# A mutation-by-mutation walk through a minibinder for a heavy-metal-associated domain protein

The target is a heavy-metal-associated domain-containing protein from Maribacter.

Target sequence: MKSLLTMLSLFLFVNISLGQENQKDILSLDKNNLSMATIGIEGMACQEGCADKIASNLQHSNGVVSALVSYAEKEAVITYDAGITTPELLKNIITNTKVKDYVCTIDSITIKERIK

Starting binder sequence: SEEEKRLVEAFEEFRGINKKFFEKGKDPKDLLERLKKLAEEMGLSPNDMFYLIALNMREAGNDREMQKFLAKAERILMDQ

Modelled complex:
């Protein structure tokens, strides 16, 4: 069995799959509906145990393209499809995320929409 | 469509640029300036640029340093 040929075939297959997946992601969202929300968060205990959990919950919710939650900055920066979700729903995800007995509160929200 | 194919090609190109700039420790502003040049070359809109940054942030997953790098570029673009 030629191991170099096998490695080339596997490499080619992986690249094709990634390209195909990226095309679906690009085409699945209405880029003209994308908005960014910066949500101030109080009550996070640490980056790894609290902020990262909130980020994961946001990242898995419908309509969220990306979410970065920073303990140091006490904020979430979320890019989302405004045709699918809303800042109120995103706030609820944040405030409903529990790590042990911690409950986070919202300090502020700033919404920025793109110039088309 | 041609526009969708152009955007997919731009996404692939920008992924490579982002990785190179991040590994070299470049300023997020430099990444954004390079993205603007790519956008001029490929006929991309400001919304396209924002979308490309956001998609690369999504692809970075749990790589917080990569996400912070891209988020800084995203914020600079939004402030312009």
């Amino acid at each position: 069995m030629k191991s170099l040929l096998t490695m080339l075939s596997l490499f080619l297959f992986v690249n094709i799959s990634l390209g195909q997946e990226n095309q679906k992601d690009i085409l699945s969202l209405d880029k003209n509906n994308l908005s960014m929300a910066t949500i101030g968060i109080e009550g996070m205990a640490c980056q790894e145990g609290c902020a990262d959990k909130i980020a994961s919950n946001l990242q898995h919710s419908n309509g969220v393209v990306s979410a970065l939650v920073s303990y140091a900055e006490k904020e979430a920066v979320i890019t989302y499809d405004a045709g699918i979700t809303t800042p109120e729903l995103l706030k609820n995800i944040i405030t409903n995320t529990k790590v042990k007995d911690y409950v986070c509160t919202i300090d502020s929200i700033t919404i920025k929409e793109r110039i088309k | 469509s041609e526009e969708e194919k152009r955007l997919v090609e731009a996404f692939e190109e920008f992924r490579g640029i982002n990785k190179k700039f991040f590994e070299k420790g470049k300023d997020p502003k430099d990444l954004l300036e390079r993205l603007k040049k790519l956008a001029e070359e490929m006929g991309l809109s400001p919304n396209d640029m924002f979308y490309l940054i956001a998609l690369n942030m999504r692809e970075a997953g749990n790589d917080r340093e990569m996400q912070k790098f891209l988020a800084k570029a995203e914020r600079i673009l939004m402030d312009q």

Every structure and every outcome below is computed by a prediction model; none has been tested at the bench.

Mutant 1 carries p.Glu4Met/p.Ala54His/p.Met78Trp. In the starting design, Glu4 on helix 1 rests against the target's Leu27, Ala54 on helix 3 against Thr79, and Met78 on helix 4 against Met36 and Lys112. As a result of the three mutations, predicted affinity decreases, and the starting design remains the best design so far. The model settles on no firm placement, so the new contacts cannot be read. One possible factor is size at 54, where His is much larger than Ala, but the mutations were not separated.

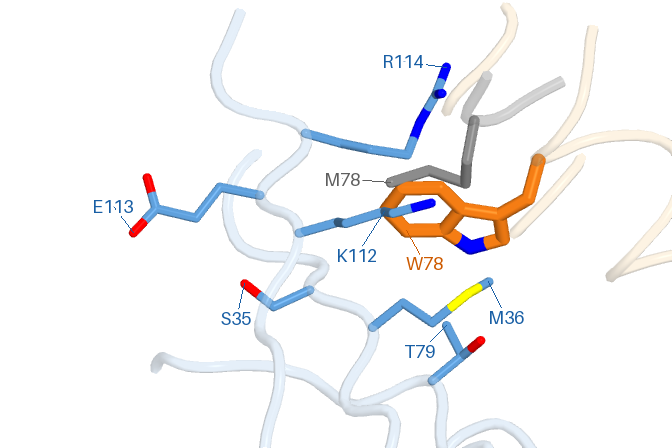
Close-up of p.Met78Trp near the target's Met36, Lys112 and Arg114, with the old side chain in gray, the new one in orange and the target's residues in blue. These views use one predicted model apiece and draw its polar contacts as dashes; some don't hold up in repeat predictions, and the text doesn't count them.

Mutant 2 carries p.Leu7Tyr/p.Phe50Met/p.Leu55Asn/p.Glu59Pro. Leu7 packs against the target's Ile26 and Lys31, Phe50 against Leu34, Thr79 and Arg114, and Leu55 against Ile26, while Glu59 only grazes Asn22. The complex formed by the target and the binder bearing these mutations is predicted to be much looser than with the best design so far, which stays in place. Its pose is too uncertain to describe new contacts. Pro fits poorly within a helix, which may contribute, though any of the four could matter.

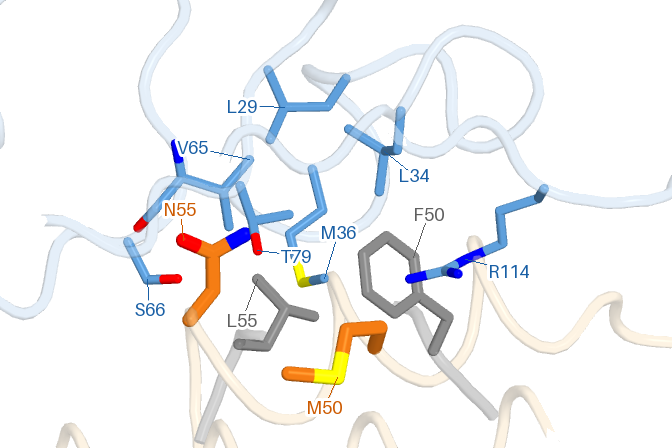
Close-up of p.Phe50Met and p.Leu55Asn, laid onto the earlier design's pose, near the target's Leu34, Val65 and Thr79.

Mutant 3 carries p.Asn47Ala/p.Asp48Glu/p.Met78Tyr/p.Asp79Gln. On helix 3, Asn47 lightly touches the target's Lys31, Asn32, Arg114 and Ile115, and Asp48 forms a salt bridge with Lys31. On helix 4, Met78 packs against Met36 and Lys112, and Asp79 pairs with Lys112. Together the mutations are likely, relative to the best design so far, strongly detrimental to binding the target, and they are dropped. No reliable new contacts emerge. Gln79 is neutral and cannot keep the salt bridge with Lys112, which may be part of the cause.

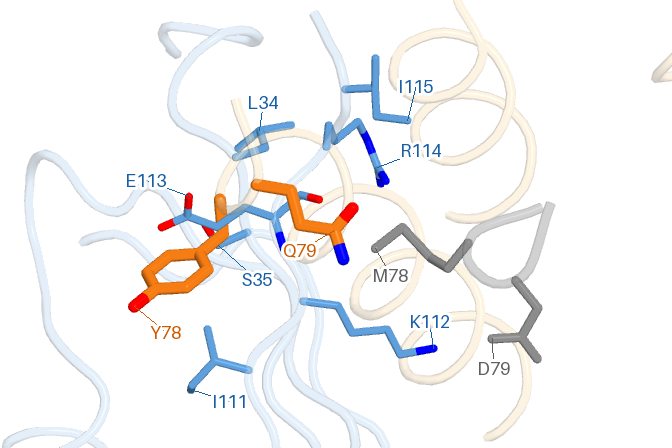
Close-up of p.Met78Tyr and p.Asp79Gln, laid onto the earlier design's pose, near the target's Lys112 and Arg114.

Mutant 4 carries a single mutation, p.Gln67Val. Gln67 sits on helix 4 and packs against the target's Leu68. Now, when it comes to p.Gln67Val, predicted binding to the target gets worse, and Gln67 stays. The placement is again unclear. Val is shorter and lacks the polar end of Gln, but the contacts do not show whether either difference is responsible.

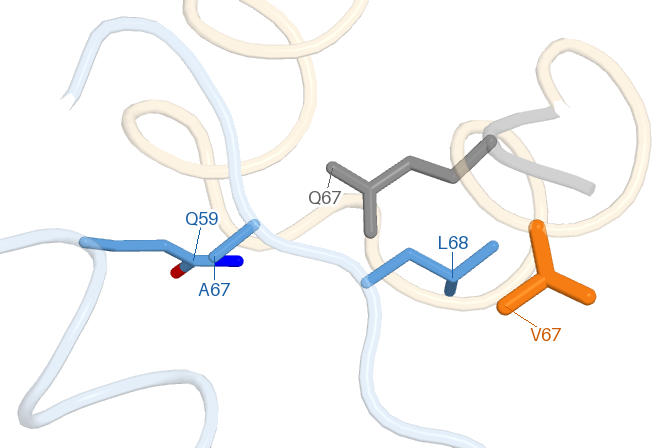
Close-up of p.Gln67Val, laid onto the earlier design's pose, near the target's Gln59, Ala67 and Leu68.

Mutant 5 tests p.Ala54Phe alone. Ala54 lies on helix 3, close against the target's Thr79. As a result of p.Ala54Phe, predicted affinity decreases, and Ala54 is kept. The model gives no trustworthy view of the new ring's contacts. The likely reason is bulk: a small side chain already in contact leaves little room for a large one.

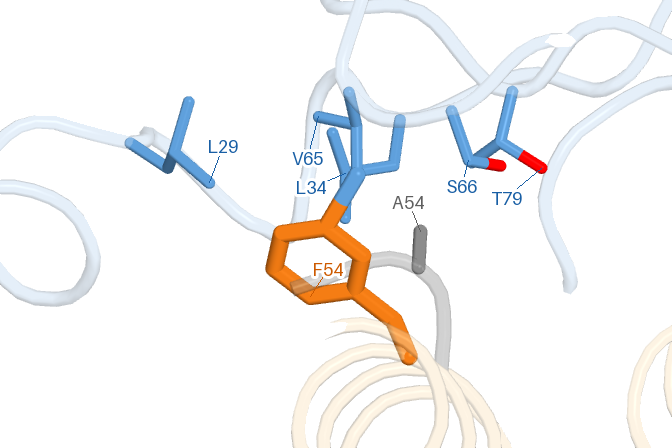
Close-up of p.Ala54Phe near the target's Leu34, Val65 and Thr79.

Mutant 6 carries p.Val8Arg/p.Met57Val/p.Arg75Trp. Val8 on helix 1 packs against the target's Gln23, Met57 on helix 3 brushes Ser66 and Leu68, and Arg75 on helix 4 forms a salt bridge with the target's Glu75. The complex formed by the target and the binder bearing these mutations is predicted to be tighter than with the best design so far, so all three are carried forward. Arg8 now only grazes Gln23, Val57 packs against Ser66, and Trp75 trades its salt bridge for packing on Met36 and Lys112. Elsewhere, Leu55 reaches Val65, while Arg58 packs on Ser66 and its side chain hydrogen-bonds to the backbone of Gln59. The fuller contact along helix 3 may explain the gain, but no single mutation can be credited.

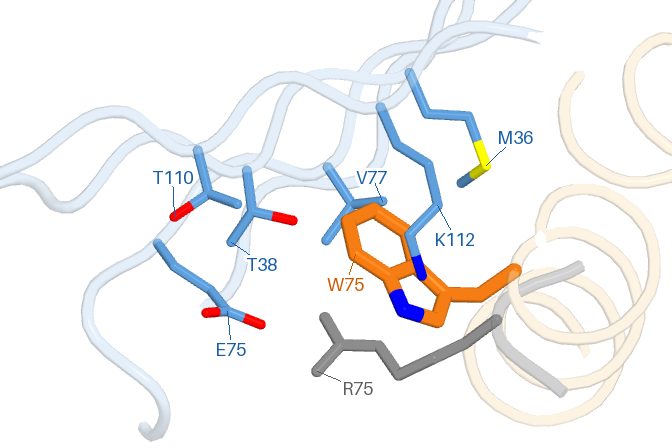
Close-up of p.Arg75Trp near the target's Met36, Glu75 and Lys112.

Mutant 7 carries p.Leu7Val/p.Arg8Asn/p.Ala54Ile. Leu7 packs against the target's Ile26, Arg8 lightly touches Gln23, and Ala54 packs against Val65 and Thr79. The combination is likely, relative to the best design so far, strongly detrimental to binding the target, and none of it is kept. The new contacts cannot be resolved. Ile is bulkier than Ala, so crowding at 54 is a reasonable suspect, though not an isolated one.

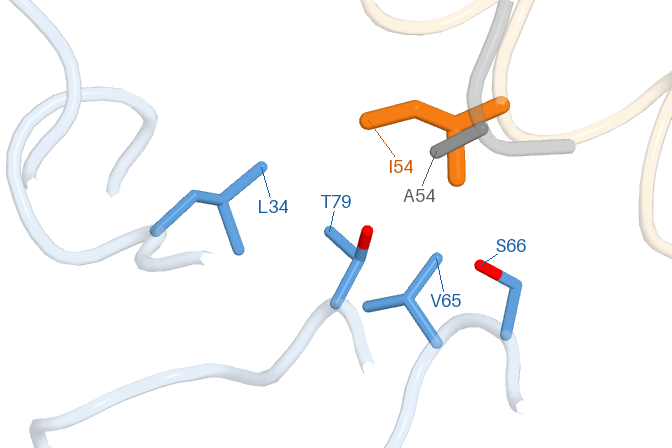
Close-up of p.Ala54Ile near the target's Leu34, Val65 and Thr79.

Mutant 8 carries p.Glu3Phe/p.Glu4Phe/p.Leu55Met. Near the start of helix 1, Glu3 grazes the target's Leu27 and Glu4 packs against Gln23; on helix 3, Leu55 packs against Val65. Now, when it comes to these mutations, predicted binding to the target gets worse, and they are discarded. The binder shifts in the model. Phe3 finds no lasting contact, Phe4 only skims the target's Leu8, and Met55 keeps a weak touch on Val65. Perhaps the new nonpolar rings simply find too little surface to cover.

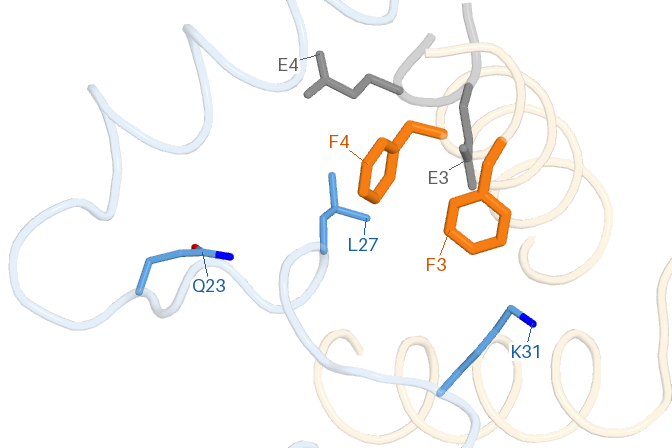
Close-up of p.Glu3Phe and p.Glu4Phe near the target's Gln23, Leu27 and Lys31.

Mutant 9 carries p.Tyr51Phe/p.Glu74Gln/p.Met78Leu. Tyr51 on helix 3 packs among the target's Ile26, Leu29, Lys31, Leu34 and Val65, and its side chain hydrogen-bonds to the backbone of Ile26. On helix 4, Glu74 packs on Met36 and Thr79 and hydrogen-bonds to Thr79, while Met78 packs around Met36, Lys112 and Arg114. As a result of the three mutations, predicted affinity increases, and all are carried forward. Phe51 gives up the hydrogen bond but still packs on Ile26, Lys31, Leu34 and Val65, and adds Leu27. Gln74 keeps its hydrogen bond, and Leu78 keeps most of its packing and adds Ile115. The salt bridge between Asp48 and Lys31 disappears. A ring without a hydroxyl may suit this largely nonpolar pocket, but the mutations came together.

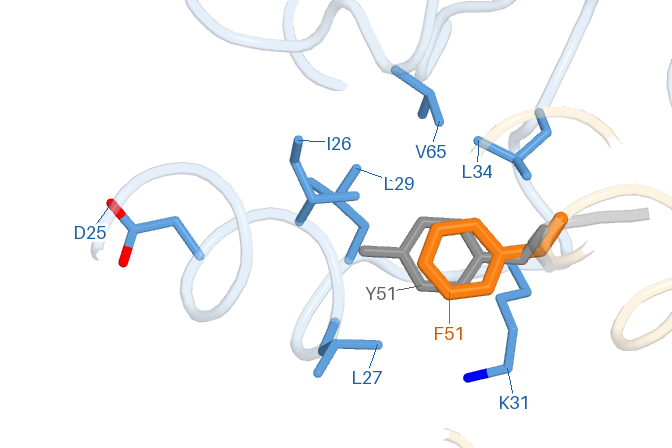
Close-up of p.Tyr51Phe near the target's Ile26, Leu27, Leu34 and Val65.

Mutant 10 carries p.Phe11Val/p.Arg58Val/p.Lys68Glu/p.Leu77Ala. Phe11 grazes the target's Gln23. Arg58 packs on Gln59 and Ser66, and its side chain hydrogen-bonds to the backbone of Val65. Lys68 forms a salt bridge with Glu73, and Leu77 packs on Ile115. The complex formed by the target and the binder bearing these mutations is predicted to be looser than with the best design so far, which is retained. Val11 and Ala77 lose touch with the target, Val58 merely brushes Val65 and Ser66, and Glu68 skims Leu68 and Ser70. Asp48 regains its salt bridge with Lys31. Val58 cannot form the hydrogen bond Arg58 made, a plausible part of the loss.

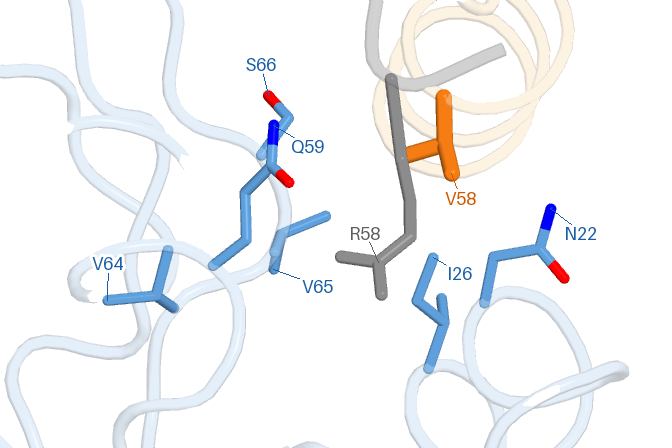
Close-up of p.Arg58Val near the target's Gln59, Val65 and Ser66.

Mutant 11 carries p.Asp48Tyr/p.Arg58Ala/p.Gln67Glu. Asp48 packs against the target's Lys31, Arg58 holds Gln59, Ser66 and the backbone of Val65, and Gln67 packs on Leu68. Together they are likely, relative to the best design so far, strongly detrimental to binding the target, and they go no further. The model offers no dependable pose. Ala58 is too short and nonpolar to replace the hydrogen bond of Arg58, which may contribute.

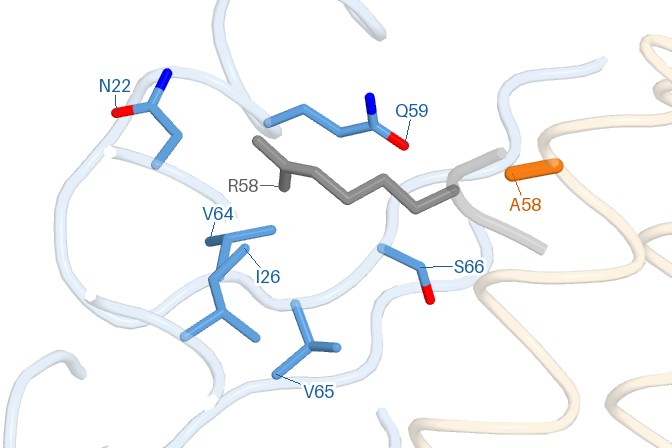
Close-up of p.Arg58Ala, laid onto the earlier design's pose, near the target's Gln59, Val65 and Ser66.

Mutant 12 carries p.Glu3Tyr/p.Arg64Met/p.Gln67Ile. Glu3 grazes the target's Lys31. Arg64 on helix 4 packs on Gln47 and Leu68 and forms a salt bridge with Asp52, and Gln67 packs on Leu68. Now, when it comes to these mutations, predicted binding to the target gets much worse, and none is retained. Tyr3 stays at the margin, touching Leu27 and Lys31 lightly. Met64 packs on Leu68 and Ser70, and Ile67 still packs on Leu68. Met64 can offer packing but no polar contact, which may be costly here.

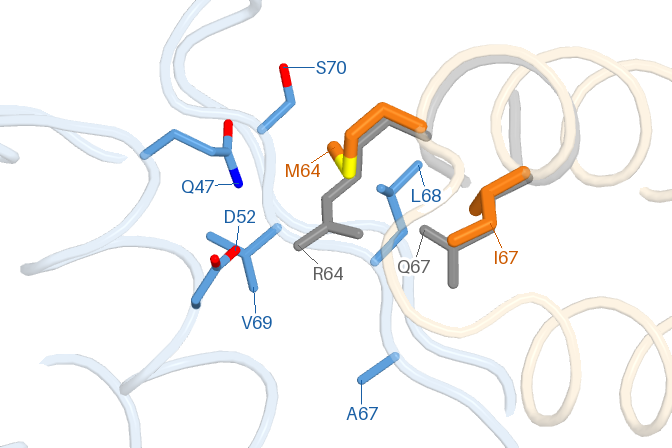
Close-up of p.Arg64Met and p.Gln67Ile near the target's Gln47, Asp52 and Leu68.

Mutant 13 carries p.Arg58Gln/p.Lys68Trp/p.Ala71Phe. Arg58 makes the contacts already described, Lys68 forms its salt bridge with the target's Glu73, and Ala71 on helix 4 lightly touches Met36, Leu68 and Val77. As a result of the three mutations, predicted affinity decreases sharply, and they are rejected. Gln58 keeps only its packing on Ser66. Trp68 spreads over Leu68, Ser70, Glu73, Glu75 and Val77, and Phe71 packs on Met36 and Val77. Gln74 loses its hydrogen bond to Thr79. The added aromatic packing may not repay the lost polar contacts.

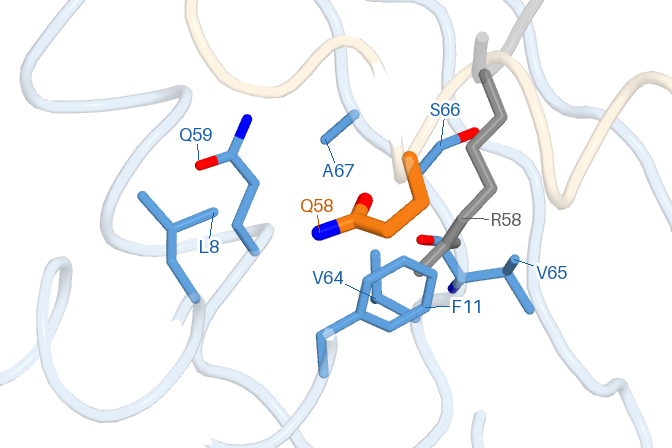
Close-up of p.Arg58Gln near the target's Gln59, Val65 and Ser66.

Mutant 14 tests p.Leu78Trp alone. Leu78 on helix 4 packs against the target's Met36, Lys112, Arg114 and Ile115. The complex formed by the target and the binder bearing p.Leu78Trp is predicted to be about as tight as with the best design so far, so Leu78 stays. Trp78 packs on Arg114 and Ile115 but leaves Met36 and Lys112. Its larger nonpolar surface may make up for the lost neighbors.

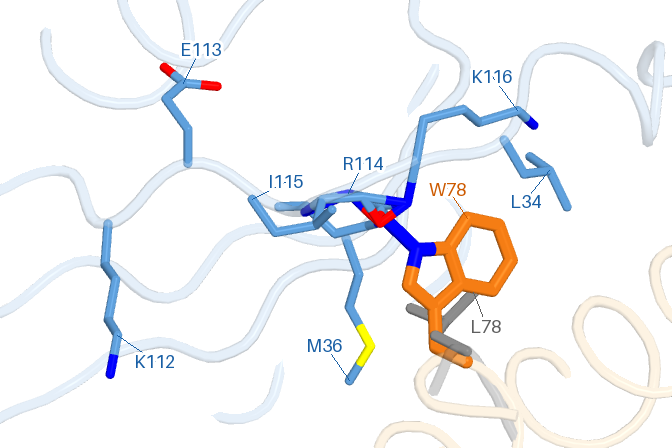
Close-up of p.Leu78Trp near the target's Met36, Lys112, Arg114 and Ile115.

Mutant 15 tests p.Trp75Arg alone, restoring the starting residue. Trp75 on helix 4 packs on the target's Met36 and Lys112. The mutation is likely, relative to the best design so far, beneficial for binding the target, and Arg75 is carried forward. It packs on Met36 and Val77 and forms a salt bridge with the target's Glu75, although Arg8, Pro46 and Asp48 each lose a packing contact elsewhere. The attraction between opposite charges is the likely reason.

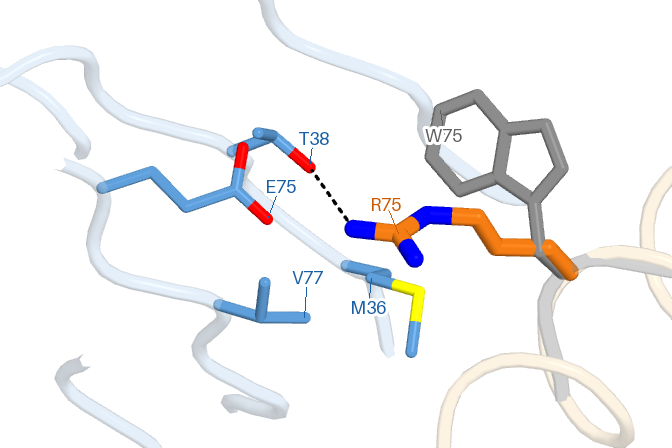
Close-up of p.Trp75Arg, with the old binder laid onto the new pose, near the target's Met36, Glu75 and Val77.

Mutant 16 carries p.Lys19Arg/p.Lys37Glu/p.Asn62Glu. These residues, on helix 1, helix 2 and a loop, make no steady contact with the target. Now, when it comes to these mutations, predicted binding to the target stays about where it was, and they are not adopted. Arg19 and Glu37 remain clear of the target, while Glu62 comes near Asp52, which has the same charge. Distance from the interface probably explains the small effect.

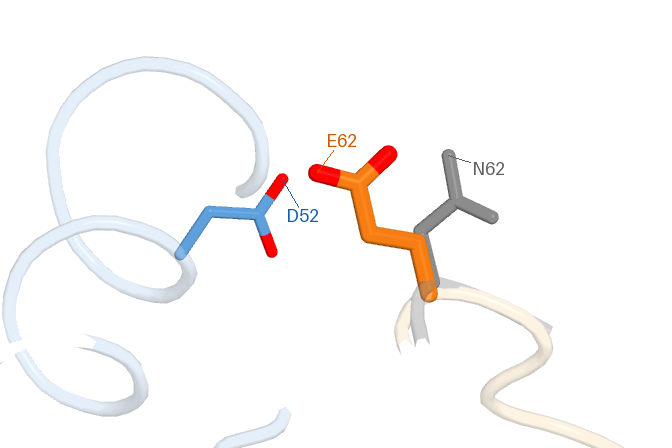
Close-up of p.Asn62Glu near the target's Asp52.

Mutant 17 carries p.Gly16Glu/p.Leu35Ile/p.Arg64Gln/p.Ala71Val. Gly16 and Leu35 do not touch the target. Arg64 packs on Gln47 and Leu68 and pairs with Asp52, and Ala71 lightly touches Met36, Leu68 and Val77. As a result of the four mutations, predicted affinity increases, and all are carried forward. Gln64 gives up the salt bridge, but its side chain hydrogen-bonds to the backbone of Val69. Val71 packs firmly on Leu68 and Val77, and Leu55 gains Ile26. The modest nonpolar bulk of Val71 may help, but the shares of the four cannot be separated.

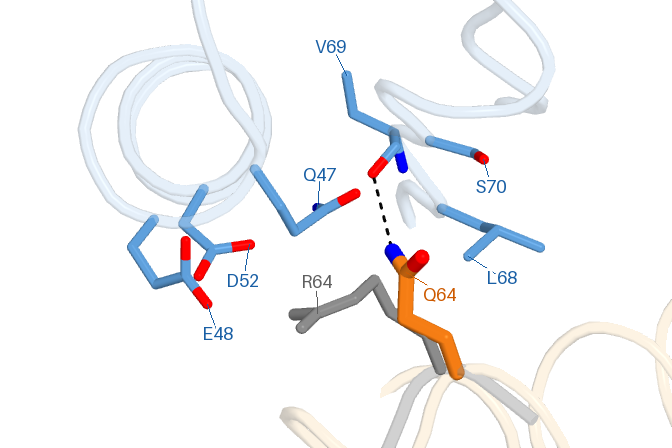
Close-up of p.Arg64Gln near the target's Asp52, Leu68 and Val69.

Mutant 18 tests p.Gln74Leu alone. Gln74 on helix 4 packs on the target's Met36 and hydrogen-bonds to Thr79. The complex formed by the target and the binder bearing p.Gln74Leu is predicted to be about as tight as with the best design so far, and Gln74 is kept. Leu74 still packs on Met36 but loses the hydrogen bond. The nonpolar match with Met36 may offset that loss.

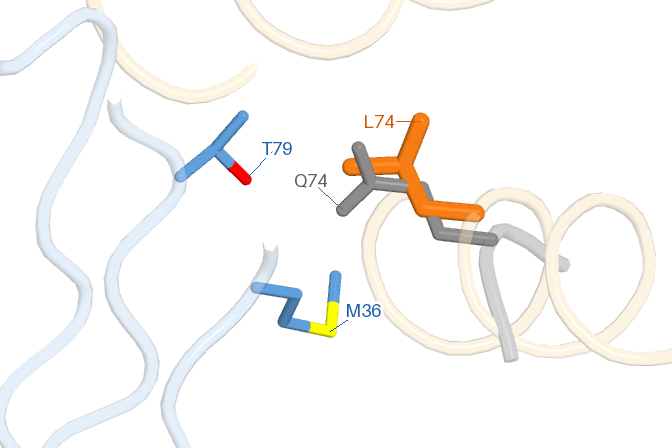
Close-up of p.Gln74Leu near the target's Met36 and Thr79.

Mutant 19 carries p.Leu7His/p.Arg58Ile/p.Arg75Phe. Leu7 lightly touches the target's Leu27 and Lys31. Arg58 packs on Ile26, Gln59 and Ser66, and its side chain hydrogen-bonds to the backbone of Gln59, Val64 and Val65. Arg75 packs on Met36 and hydrogen-bonds to Thr38. The combination is likely, relative to the best design so far, strongly detrimental to binding the target, and it is set aside. The binder shifts, His7 loses the target, Ile58 packs on Val65 and Ser66, and Phe75 packs on Met36, Val77 and Lys112. Neither Ile58 nor Phe75 can replace the hydrogen bonds of the Arg it displaces, which may explain much of the loss.

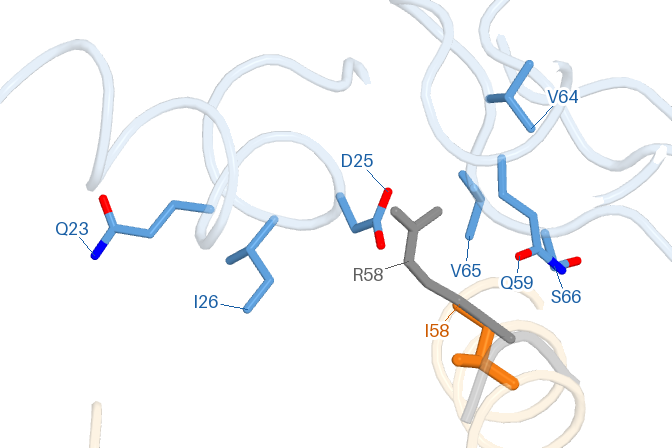
Close-up of p.Arg58Ile near the target's Ile26, Gln59, Val65 and Ser66.

The overall best is therefore mutant 17, predicted to bind far better than the starting design. It differs from the start by p.Val8Arg/p.Gly16Glu/p.Leu35Ile/p.Tyr51Phe/p.Met57Val/p.Arg64Gln/p.Ala71Val/p.Glu74Gln/p.Met78Leu.

Final binder sequence: SEEEKRLREAFEEFREINKKFFEKGKDPKDLLERIKKLAEEMGLSPNDMFFLIALNVREAGNDQEMQKFLVKAQRILLDQ

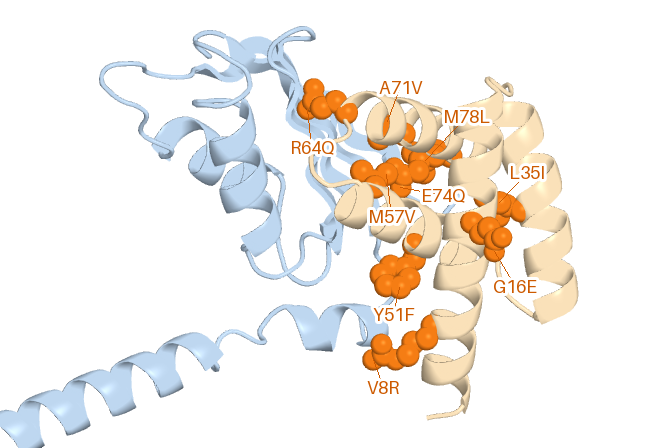
The whole final complex, with the target in pale blue, the binder in pale orange and the side chains that differ from the start as orange spheres.

What does this target want from a binder? The predictions favor an interface carried mainly by helices 3 and 4. On helix 3, Phe50 and Phe51 fill a largely nonpolar surface around the target's Ile26, Leu34, Met36 and Val65. Position 54 should stay small: Phe alone is predicted to weaken binding, and His and Ile appear only in weaker combinations. Position 58 favors Arg, which both packs and reaches the target's backbone; Val, Ala, Gln and Ile all accompany losses, though never as single mutations.

On helix 4, position 75 favors Arg over Trp in a direct comparison, with the target's Glu75 and Thr38 as possible polar partners. Position 67 favors Gln over Val, for reasons the contacts leave open. Position 78 accepts Leu or Trp, and position 74 accepts Gln or Leu, with little predicted difference. Gln64 and Val71 belong to a successful group, so their individual value is less certain. Asp79 pairs with the target's Lys112 and seems worth keeping, but its only replacement came with other mutations.

The predictions advise against bulk at 54, against losing the polar reach of Arg58, and against assuming that more aromatic surface means tighter binding. Nor is every salt bridge essential: the one between Asp48 and the target's Lys31 returns in several weaker mutants and is absent from the best design.